# Designing an antibody Fv against an Acinetobacter phage tail assembly protein

The target, a phage tail assembly protein from Acinetobacter: MKLSILGTLPVALTVLVKGKAVTSREIEFSDIDSAELIKARSSGISGDYLQIHELCAKIKLVDSKGEKHAVPYDVLAFSTSANLKKLEELEYELLVKLQAESSENQSS

The starting Fv, with each chain numbered sequentially: VH: QVQLVQSGAEVKKPGASVKVSCKASGYTFTDRFLVWVRQAPGQGLEWMGDLDPYRNFTFYSENFKGRVTMTRDTSTSTVYMELSSLRSEDTAVYYCARPGEETPFIGHWGQGTLVTVSS VL: DIQMTQSPSSLSASVGDRVTITCQASQDISYLTSWYQQKPGKAPKLLIYYILLLQDGVPSRFSGSGSGQDYTLTISSLQPEDFATYYCLQRRNSTLTFGQGTKLEIK

The predicted pose of the binder on its target:
Amino acid sequence: MKLSILGTLPVALTVLVKGKAVTSREIEFSDIDSAELIKARSSGISGDYLQIHELCAKIKLVDSKGEKHAVPYDVLAFSTSANLKKLEELEYELLVKLQAESSENQSS
Amino acid sequence: QVQLVQSGAEVKKPGASVKVSCKASGYTFTDRFLVWVRQAPGQGLEWMGDLDPYRNFTFYSENFKGRVTMTRDTSTSTVYMELSSLRSEDTAVYYCARPGEETPFIGHWGQGTLVTVSS
Amino acid sequence: DIQMTQSPSSLSASVGDRVTITCQASQDISYLTSWYQQKPGKAPKLLIYYILLLQDGVPSRFSGSGSGQDYTLTISSLQPEDFATYYCLQRRNSTLTFGQGTKLEIK
Repeated sequence: MKLSILGTLPVALTVLVKGKAVTSREIEFSDIDSAELIKARSSGISGDYLQIHELCAKIKLVDSKGEKHAVPYDVLAFSTSANLKKLEELEYELLVKLQAESSENQSS
Repeated sequence: QVQLVQSGAEVKKPGASVKVSCKASGYTFTDRFLVWVRQAPGQGLEWMGDLDPYRNFTFYSENFKGRVTMTRDTSTSTVYMELSSLRSEDTAVYYCARPGEETPFIGHWGQGTLVTVSS
Repeated sequence: DIQMTQSPSSLSASVGDRVTITCQASQDISYLTSWYQQKPGKAPKLLIYYILLLQDGVPSRFSGSGSGQDYTLTISSLQPEDFATYYCLQRRNSTLTFGQGTKLEIK
């Protein structure tokens, strides 16, 4: 079971799903395993975009029915810097949750 | 209400440099990438590069690497594009632009700045 | 960079005609494509994004289709205001590339 958190982006994203627009501000930010992380790191050209590829592997856009959708790199990278800042905050929040759960499991 | 207002037309000689300004208003300046695109007379649109004003990061088109520099001043909400070693084929209208509200595609354009390079 | 090859380079047509303009990418660009209209002396105007989605305020006679590397813009019944130059655009892999443009002229 992967730990995740829900968050609301300052600016909505729009992705295309089966020929229809899905627009939402709601995202699920999840921990990913080593295989997923390696795949994300090997998918693009070097530089700052690598961090965004990793973020895309960790997030899903959540629609009004609760269904989850992939966010392509270029949708995230070039729509708004405000969303990237929010995702960095959520990444830190998830890290804190992971550390708290690790400490609790180690204590009696 | 989003506005991108560019500096005025310029005439330059070959070998010189030009610096075009683009002042943004109507939104939080650091929240959106800025894009530079040019169009030579009678020709198509050519992407020059992007600037992320929040991270102060740039990504240049391979066609312009080594000749273009994009900078910003957050205190005045202004982006600059400098093109060096000008040639006659650099004669063009230079646009700054910004993505639309919910897509990575350009949705807001500046008025354009004509740069004429002649000997 | 990803290349976008647009065809035809120019096209003559009459009011009421159906027109199709094509764009071919040098590699798969997913759905990260758009179409722009430009009139002389004006900045380009976004018509269609994500292959087929109409920008607000764009008439329904404009439509888009395609997948992978091959994309089309269709105008179902030309109006006098549609005579302009049209560009496809891709936005994948941290790049942005316009097609060469298609000049649509009155016959």

Every structure and outcome here is a computed prediction, and none was measured in the lab.

Round 1. The substitutions were heavy-chain aspartate 31 to asparagine and arginine 32 to glutamate, with light-chain leucine 52 to isoleucine and serine 94 to lysine. Asp31 and Arg32 had hydrogen-bonded around target Thr80, Leu52 lay against target Gly19, and Ser94 bonded to target Tyr73 and Asp74. Predicted affinity decreased sharply. No reliable binding pose emerged, so the cause could not be traced.

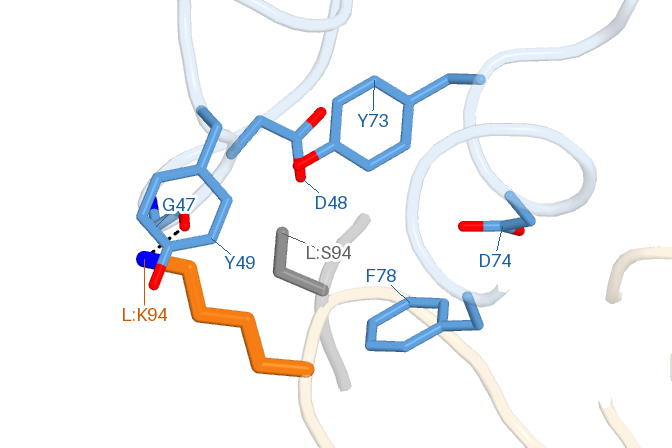
Light-chain serine 94 to lysine near target Tyr73, Asp74 and Phe78, with the old side chain gray, the new one orange and target residues blue. These views use one predicted model apiece and draw its polar contacts as dashes; the text counts only contacts that most of the models share.

Round 2. Heavy-chain aspartate 50 to glutamine, proline 99 to histidine and threonine 103 to alanine came with light-chain leucine 52 to valine. The heavy-chain residues had only grazed the target's Phe78–Ser79 stretch, while Leu52 met target Gly19. The variant came out far behind in the prediction. Its placement was uncertain; residues with little contact may still have shaped the loops.

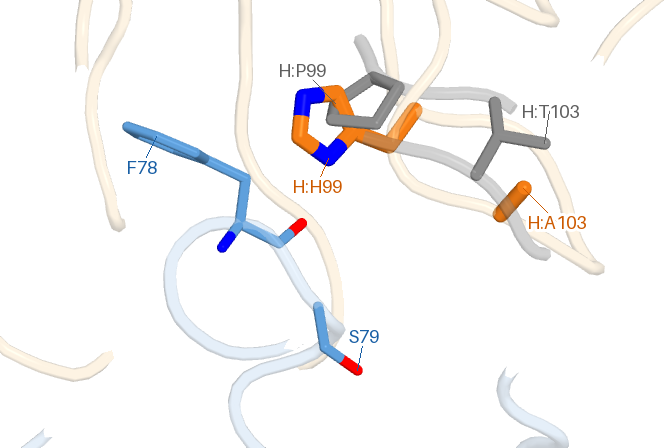
Heavy-chain proline 99 to histidine and threonine 103 to alanine, beside target Phe78 and Ser79.

Round 3. All the substitutions were in the heavy chain: aspartate 31 to asparagine, phenylalanine 57 to leucine, threonine 103 to leucine and proline 104 to serine. Asp31 had engaged target Thr80 through Ala82, Pro104 rested on target Phe78, and the others scarcely reached the target. The predicted effect was strongly negative. With no dependable pose, no single substitution could be blamed.

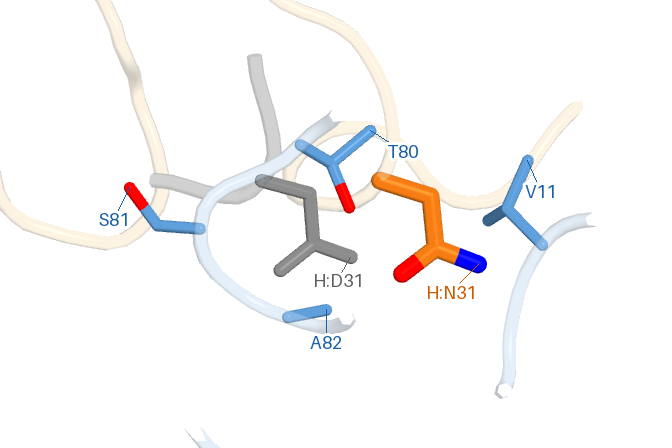
Heavy-chain aspartate 31 to asparagine, near target Thr80, Ser81 and Ala82.

Round 4. The only substitution was light-chain serine 94 to histidine, in CDR-L3, where the serine had bonded to target Tyr73 and Asp74 and touched Phe78. The modelled interface improved, and this became the running best. His94 kept a hydrogen bond to Tyr73 and nestled against target Tyr49, Tyr73 and Phe78, so a polar ring probably suited this aromatic cluster. Heavy-chain Asp31 gained side-chain bonds to target Thr80 and Ser81, although heavy-chain Arg55 lost its salt bridge to target Glu88.

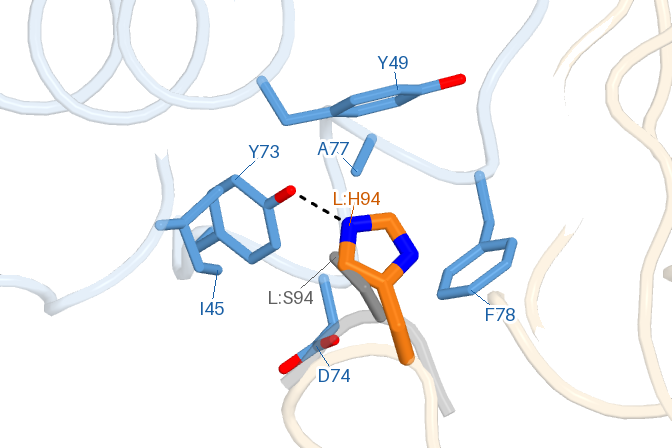
Light-chain serine 94 to histidine, among target Tyr49, Tyr73 and Phe78.

Round 5. Heavy-chain aspartate 31 to asparagine, glutamate 101 to leucine and proline 104 to phenylalanine accompanied light-chain tyrosine 50 to leucine. On the target, Asp31 had bonded to Thr80 and Ser81, Glu101 brushed Val11, and Pro104 touched Phe78. Tyr50 had covered target Thr14 through Leu16, bonding to the Thr14 backbone. Predicted affinity fell steeply. The pose was unresolved, but leucine lacks tyrosine's hydroxyl, one possible cost among several.

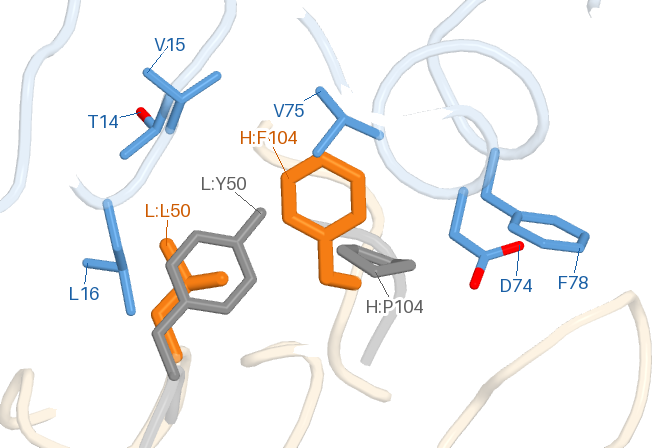
Light-chain tyrosine 50 to leucine and heavy-chain proline 104 to phenylalanine, with target Thr14, Val15, Leu16 and Phe78.

Round 6. This round combined heavy-chain phenylalanine 57 to arginine and threonine 103 to isoleucine with light-chain leucine 32 to phenylalanine. Phe57 had leaned on target Tyr49, Leu32 on target Asp74, and Thr103 had no lasting contact. The design came out ahead in the prediction, and all three were carried forward. Arg57 kept the Tyr49 contact and added a hydrogen bond to the target Gly47 backbone, while Phe32 spread across target Pro72, Asp74 and Val75. Light-chain Arg92 also formed a salt bridge with Asp74. Either longer reach or broader packing could have helped; Ile103 made no persistent contact.

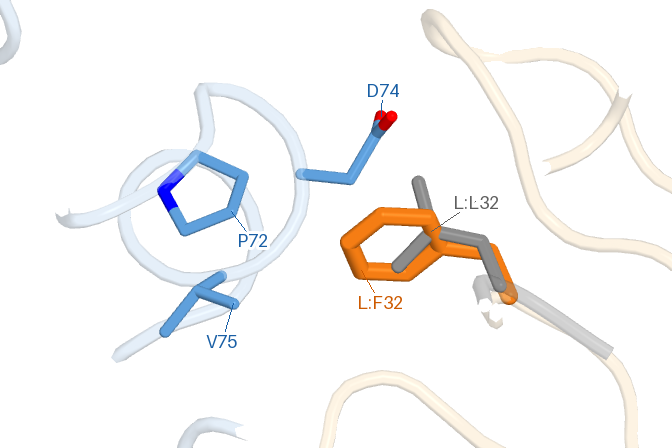
Light-chain leucine 32 to phenylalanine, beside target Pro72, Asp74 and Val75.

Round 7. Heavy-chain aspartate 31 to glutamine joined light-chain phenylalanine 32 to tyrosine and leucine 53 to tryptophan. Asp31 had bonded to target Thr80 and Ser81, Phe32 covered the target's Pro72 patch, and Leu53 sat against target Leu16 and Ala21. The predicted effect was heavily negative. Every replacement was larger, so crowding was plausible, but there was no trustworthy pose to check.

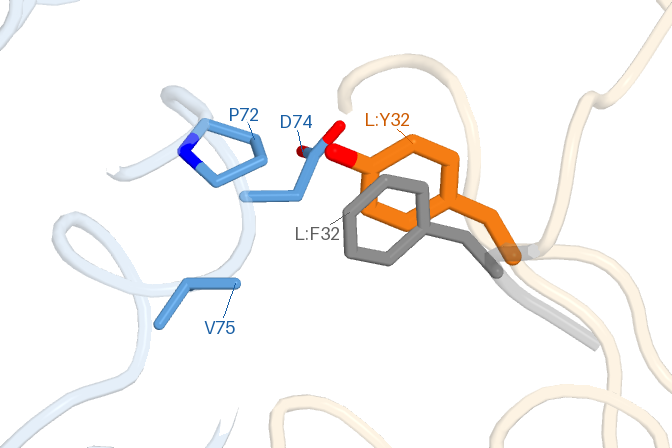
Light-chain phenylalanine 32 to tyrosine, overlaid on the earlier design's pose near target Pro72, Asp74 and Val75.

Round 8. Heavy-chain arginine 32 to histidine was tried alone, at a CDR-H1 position that rested against target Thr80. Predicted affinity was essentially unchanged, and the running best stayed. His32 made the same contact, suggesting that arginine's length and charge were dispensable. Heavy-chain Arg57 traded its bond to target Gly47 for a salt bridge with target Asp48.

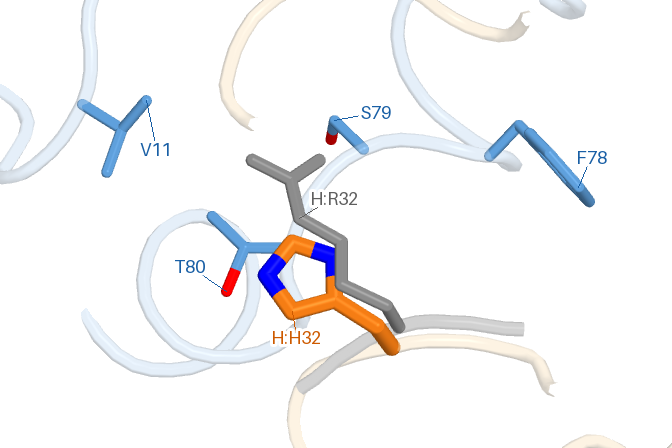
Heavy-chain arginine 32 to histidine, near target Ser79 and Thr80.

Round 9. Heavy-chain tyrosine 54 to arginine and arginine 55 to asparagine came with light-chain tyrosine 31 to leucine. Tyr54 had lain along target Ser81, Leu84 and Lys85, Arg55 touched target Tyr49 and bonded to Gln51, and Tyr31 met target Leu16. The modelled interface deteriorated badly. Leu31 kept its contact, but Arg54 and Asn55 only skimmed the target. A positive charge probably suited the helix near Lys85 less than a flat ring did, and asparagine was likely too short to reach Gln51.

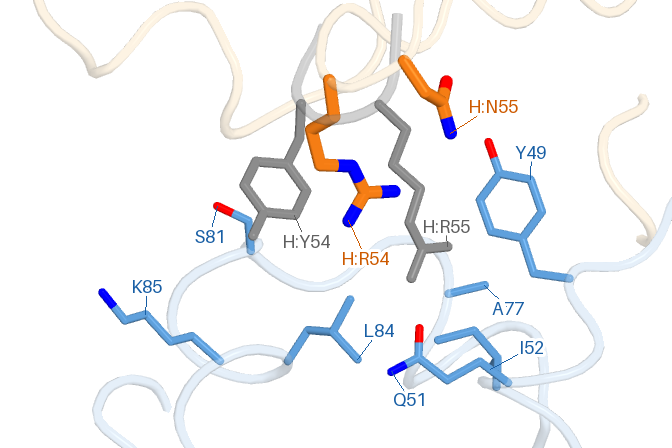
Heavy-chain tyrosine 54 to arginine and arginine 55 to asparagine, with target Tyr49, Gln51, Leu84 and Lys85.

Round 10. The substitutions were heavy-chain arginine 32 to histidine, leucine 34 to isoleucine and arginine 57 to phenylalanine, plus light-chain histidine 94 to serine. Arg32 had touched target Thr80, Arg57 engaged target Gly47 and Tyr49, His94 occupied the aromatic cluster, and Leu34 had no regular partner. The variant came out about level in the prediction and was not kept. Phe57 shifted to target Ser81, and Ser94 made only faint contact. New bonds from heavy-chain Thr30 and Asp52 to the target's Thr80–Ser81 stretch may have compensated; neither Arg57 nor His94 appeared indispensable here.

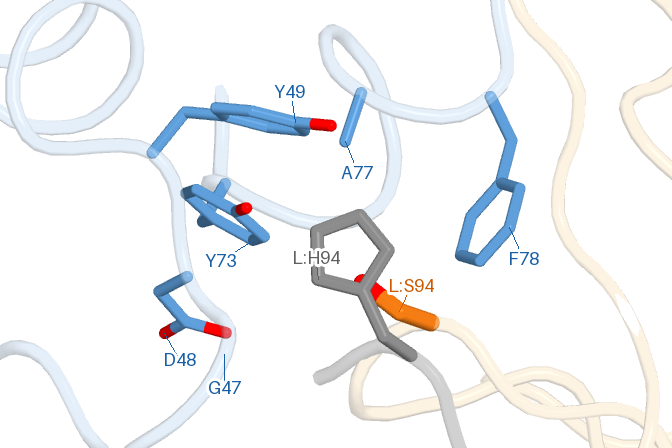
Light-chain histidine 94 to serine, near target Tyr49, Tyr73 and Phe78.

Round 11. Heavy-chain phenylalanine 33 to glycine, aspartate 52 to asparagine and tyrosine 54 to lysine were combined with light-chain leucine 52 to valine. On the target, Phe33 had contacted Phe78, Asp52 bonded to Tyr49, Tyr54 lined the Ser81–Lys85 helix, and Leu52 touched Gly19. Predicted affinity dropped a long way. No credible pose remained, though removing aromatic rings and placing another positive charge near Lys85 were plausible causes.

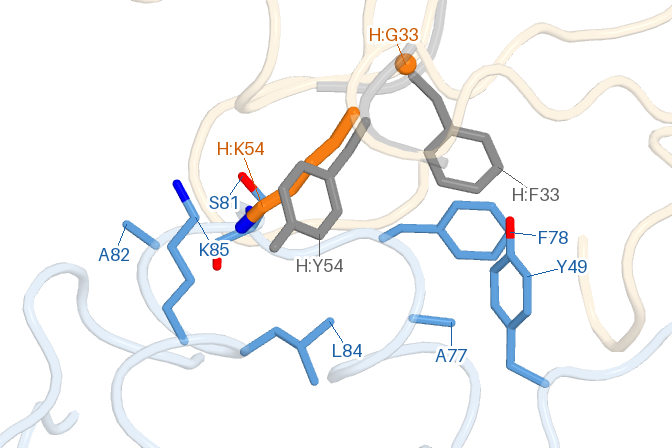
Heavy-chain tyrosine 54 to lysine and phenylalanine 33 to glycine, overlaid on the earlier design's pose beside target Phe78, Leu84 and Lys85.

Round 12. This variant carried heavy-chain aspartate 52 to valine and phenylalanine 59 to valine, with light-chain arginine 92 to lysine and histidine 94 to leucine. Asp52, Phe59 and His94 had all met target Tyr49, and Arg92 paired with target Asp74. It finished well behind in the prediction. Lys92 preserved the salt bridge, but Val52 lost contact, Val59 hardly reached Tyr49, and Leu94 could not bond to target Tyr73. The thinner coverage around Tyr49 probably contributed.

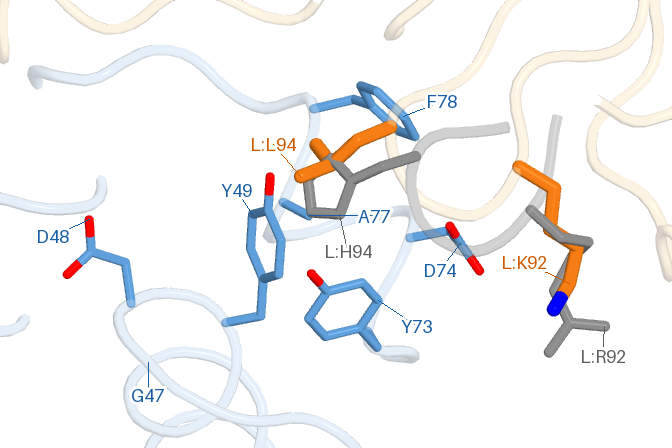
Light-chain histidine 94 to leucine and arginine 92 to lysine, with target Tyr49, Tyr73, Asp74 and Phe78.

Round 13. Heavy-chain arginine 32 to histidine and glycine 107 to aspartate joined light-chain tyrosine 31 to aspartate and threonine 95 to valine. Arg32 had touched target Thr80 and Tyr31 target Leu16, while the others had no stable contacts. The predicted effect was positive, and all four entered the running best. The substituted positions kept the same partners, so their contacts did not explain the gain. The effect may have been indirect: heavy-chain Pro104 settled onto target Asp74 and Val75, and the heavy-chain Thr30 backbone bonded to target Ser81, although light-chain Arg92 lost its salt bridge.

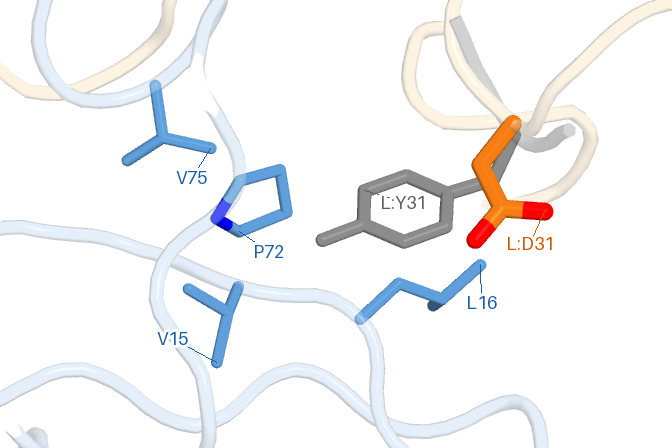
Light-chain tyrosine 31 to aspartate, near target Val15, Leu16 and Pro72.

Round 14. Heavy-chain arginine 57 to phenylalanine and glutamate 101 to aspartate came with light-chain phenylalanine 32 to leucine and leucine 52 to serine. On the target, Arg57 had engaged Gly47 and Tyr49, Glu101 grazed Val11, Phe32 spanned Pro72, Asp74 and Val75, and Leu52 met Gly19. The modelled interface deteriorated markedly. Leu32 held only Asp74, Ser52 lost contact, and Phe57 packed without a hydrogen bond. Since a variant with Phe57 had held level in round 10, the lost light-chain packing was a reasonable suspect.

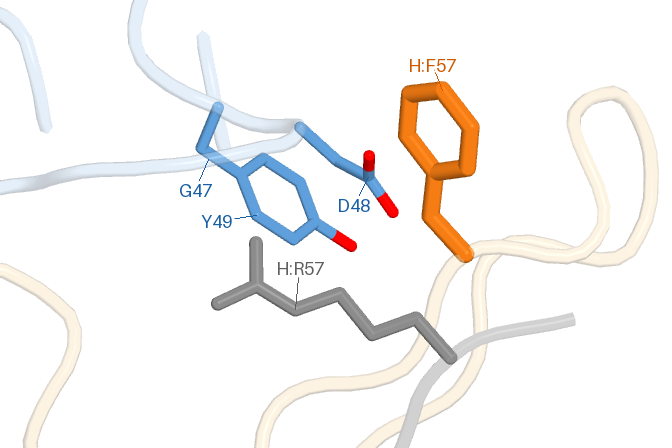
Heavy-chain arginine 57 to phenylalanine, beside target Gly47, Asp48 and Tyr49.

Round 15. The substitutions were heavy-chain aspartate 52 to tryptophan and glutamate 102 to glutamine, with light-chain phenylalanine 32 to histidine and arginine 91 to threonine. Asp52 had bonded to target Tyr49, and Glu102 met target Ala12 and Thr14. Phe32 and Arg91 had flanked target Asp74, also reaching Val75 and Phe78 respectively. Predicted affinity decreased greatly. His32 and Thr91 each bonded to Asp74 but gave up those nonpolar contacts, Trp52 turned to target Leu84, and Gln102 loosened. The new hydrogen bonds apparently could not repay the losses.

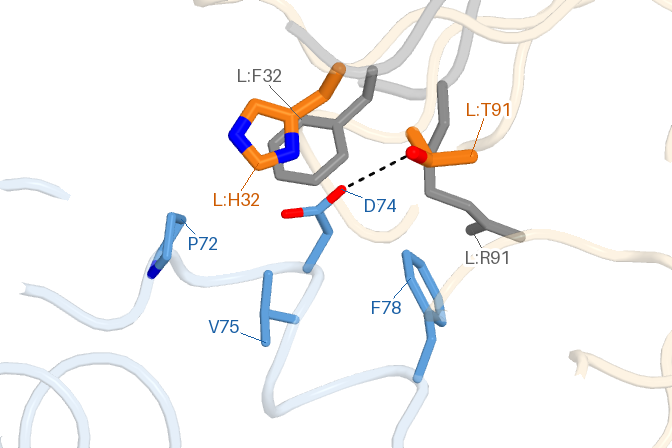
Light-chain phenylalanine 32 to histidine and arginine 91 to threonine, with target Pro72, Asp74, Val75 and Phe78.

The best design came from round 13, far ahead of the start in the prediction and with a confidently modelled interface. It carried heavy-chain His32, Arg57, Ile103 and Asp107, and light-chain Asp31, Phe32, His94 and Val95.

Its sequence: VH: QVQLVQSGAEVKKPGASVKVSCKASGYTFTDHFLVWVRQAPGQGLEWMGDLDPYRNRTFYSENFKGRVTMTRDTSTSTVYMELSSLRSEDTAVYYCARPGEEIPFIDHWGQGTLVTVSS VL: DIQMTQSPSSLSASVGDRVTITCQASQDISDFTSWYQQKPGKAPKLLIYYILLLQDGVPSRFSGSGSGQDYTLTISSLQPEDFATYYCLQRRNHVLTFGQGTKLEIK

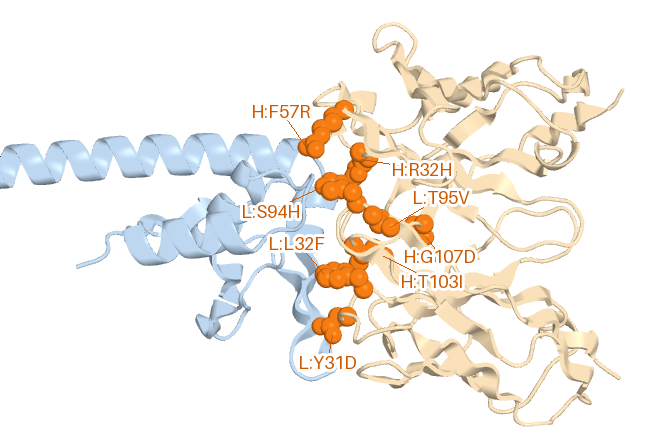
The final complex, with the target pale blue, the binder pale orange and side chains that differ from the start as orange spheres.

The predictions favor rings against the target's exposed aromatic and nonpolar surfaces. Heavy-chain Phe33 and Phe59 and light-chain His94 surrounded target Tyr49, Tyr73 and Phe78, with His94 the only gain isolated by a single substitution. Light-chain Phe32 covered target Pro72 and Val75, and heavy-chain Tyr54 lined the helix at target Leu84. Along the target's Thr14–Ala21 stretch, the favored designs kept light-chain Tyr50, Leu52 and Leu53.

They also favor well-placed polar groups: heavy-chain Asp31 at target Thr80 and Ser81, Asp52 at target Tyr49, and long Arg55 and Arg57 side chains reaching target Gln51 and Gly47. Heavy-chain position 32 accepted arginine or histidine. The predictions argue against replacing heavy-chain Asp31 or Asp52, putting a positive charge at heavy-chain position 54, or trading broad packing for hydrogen bonds to target Asp74, though each of these was tested only alongside other substitutions.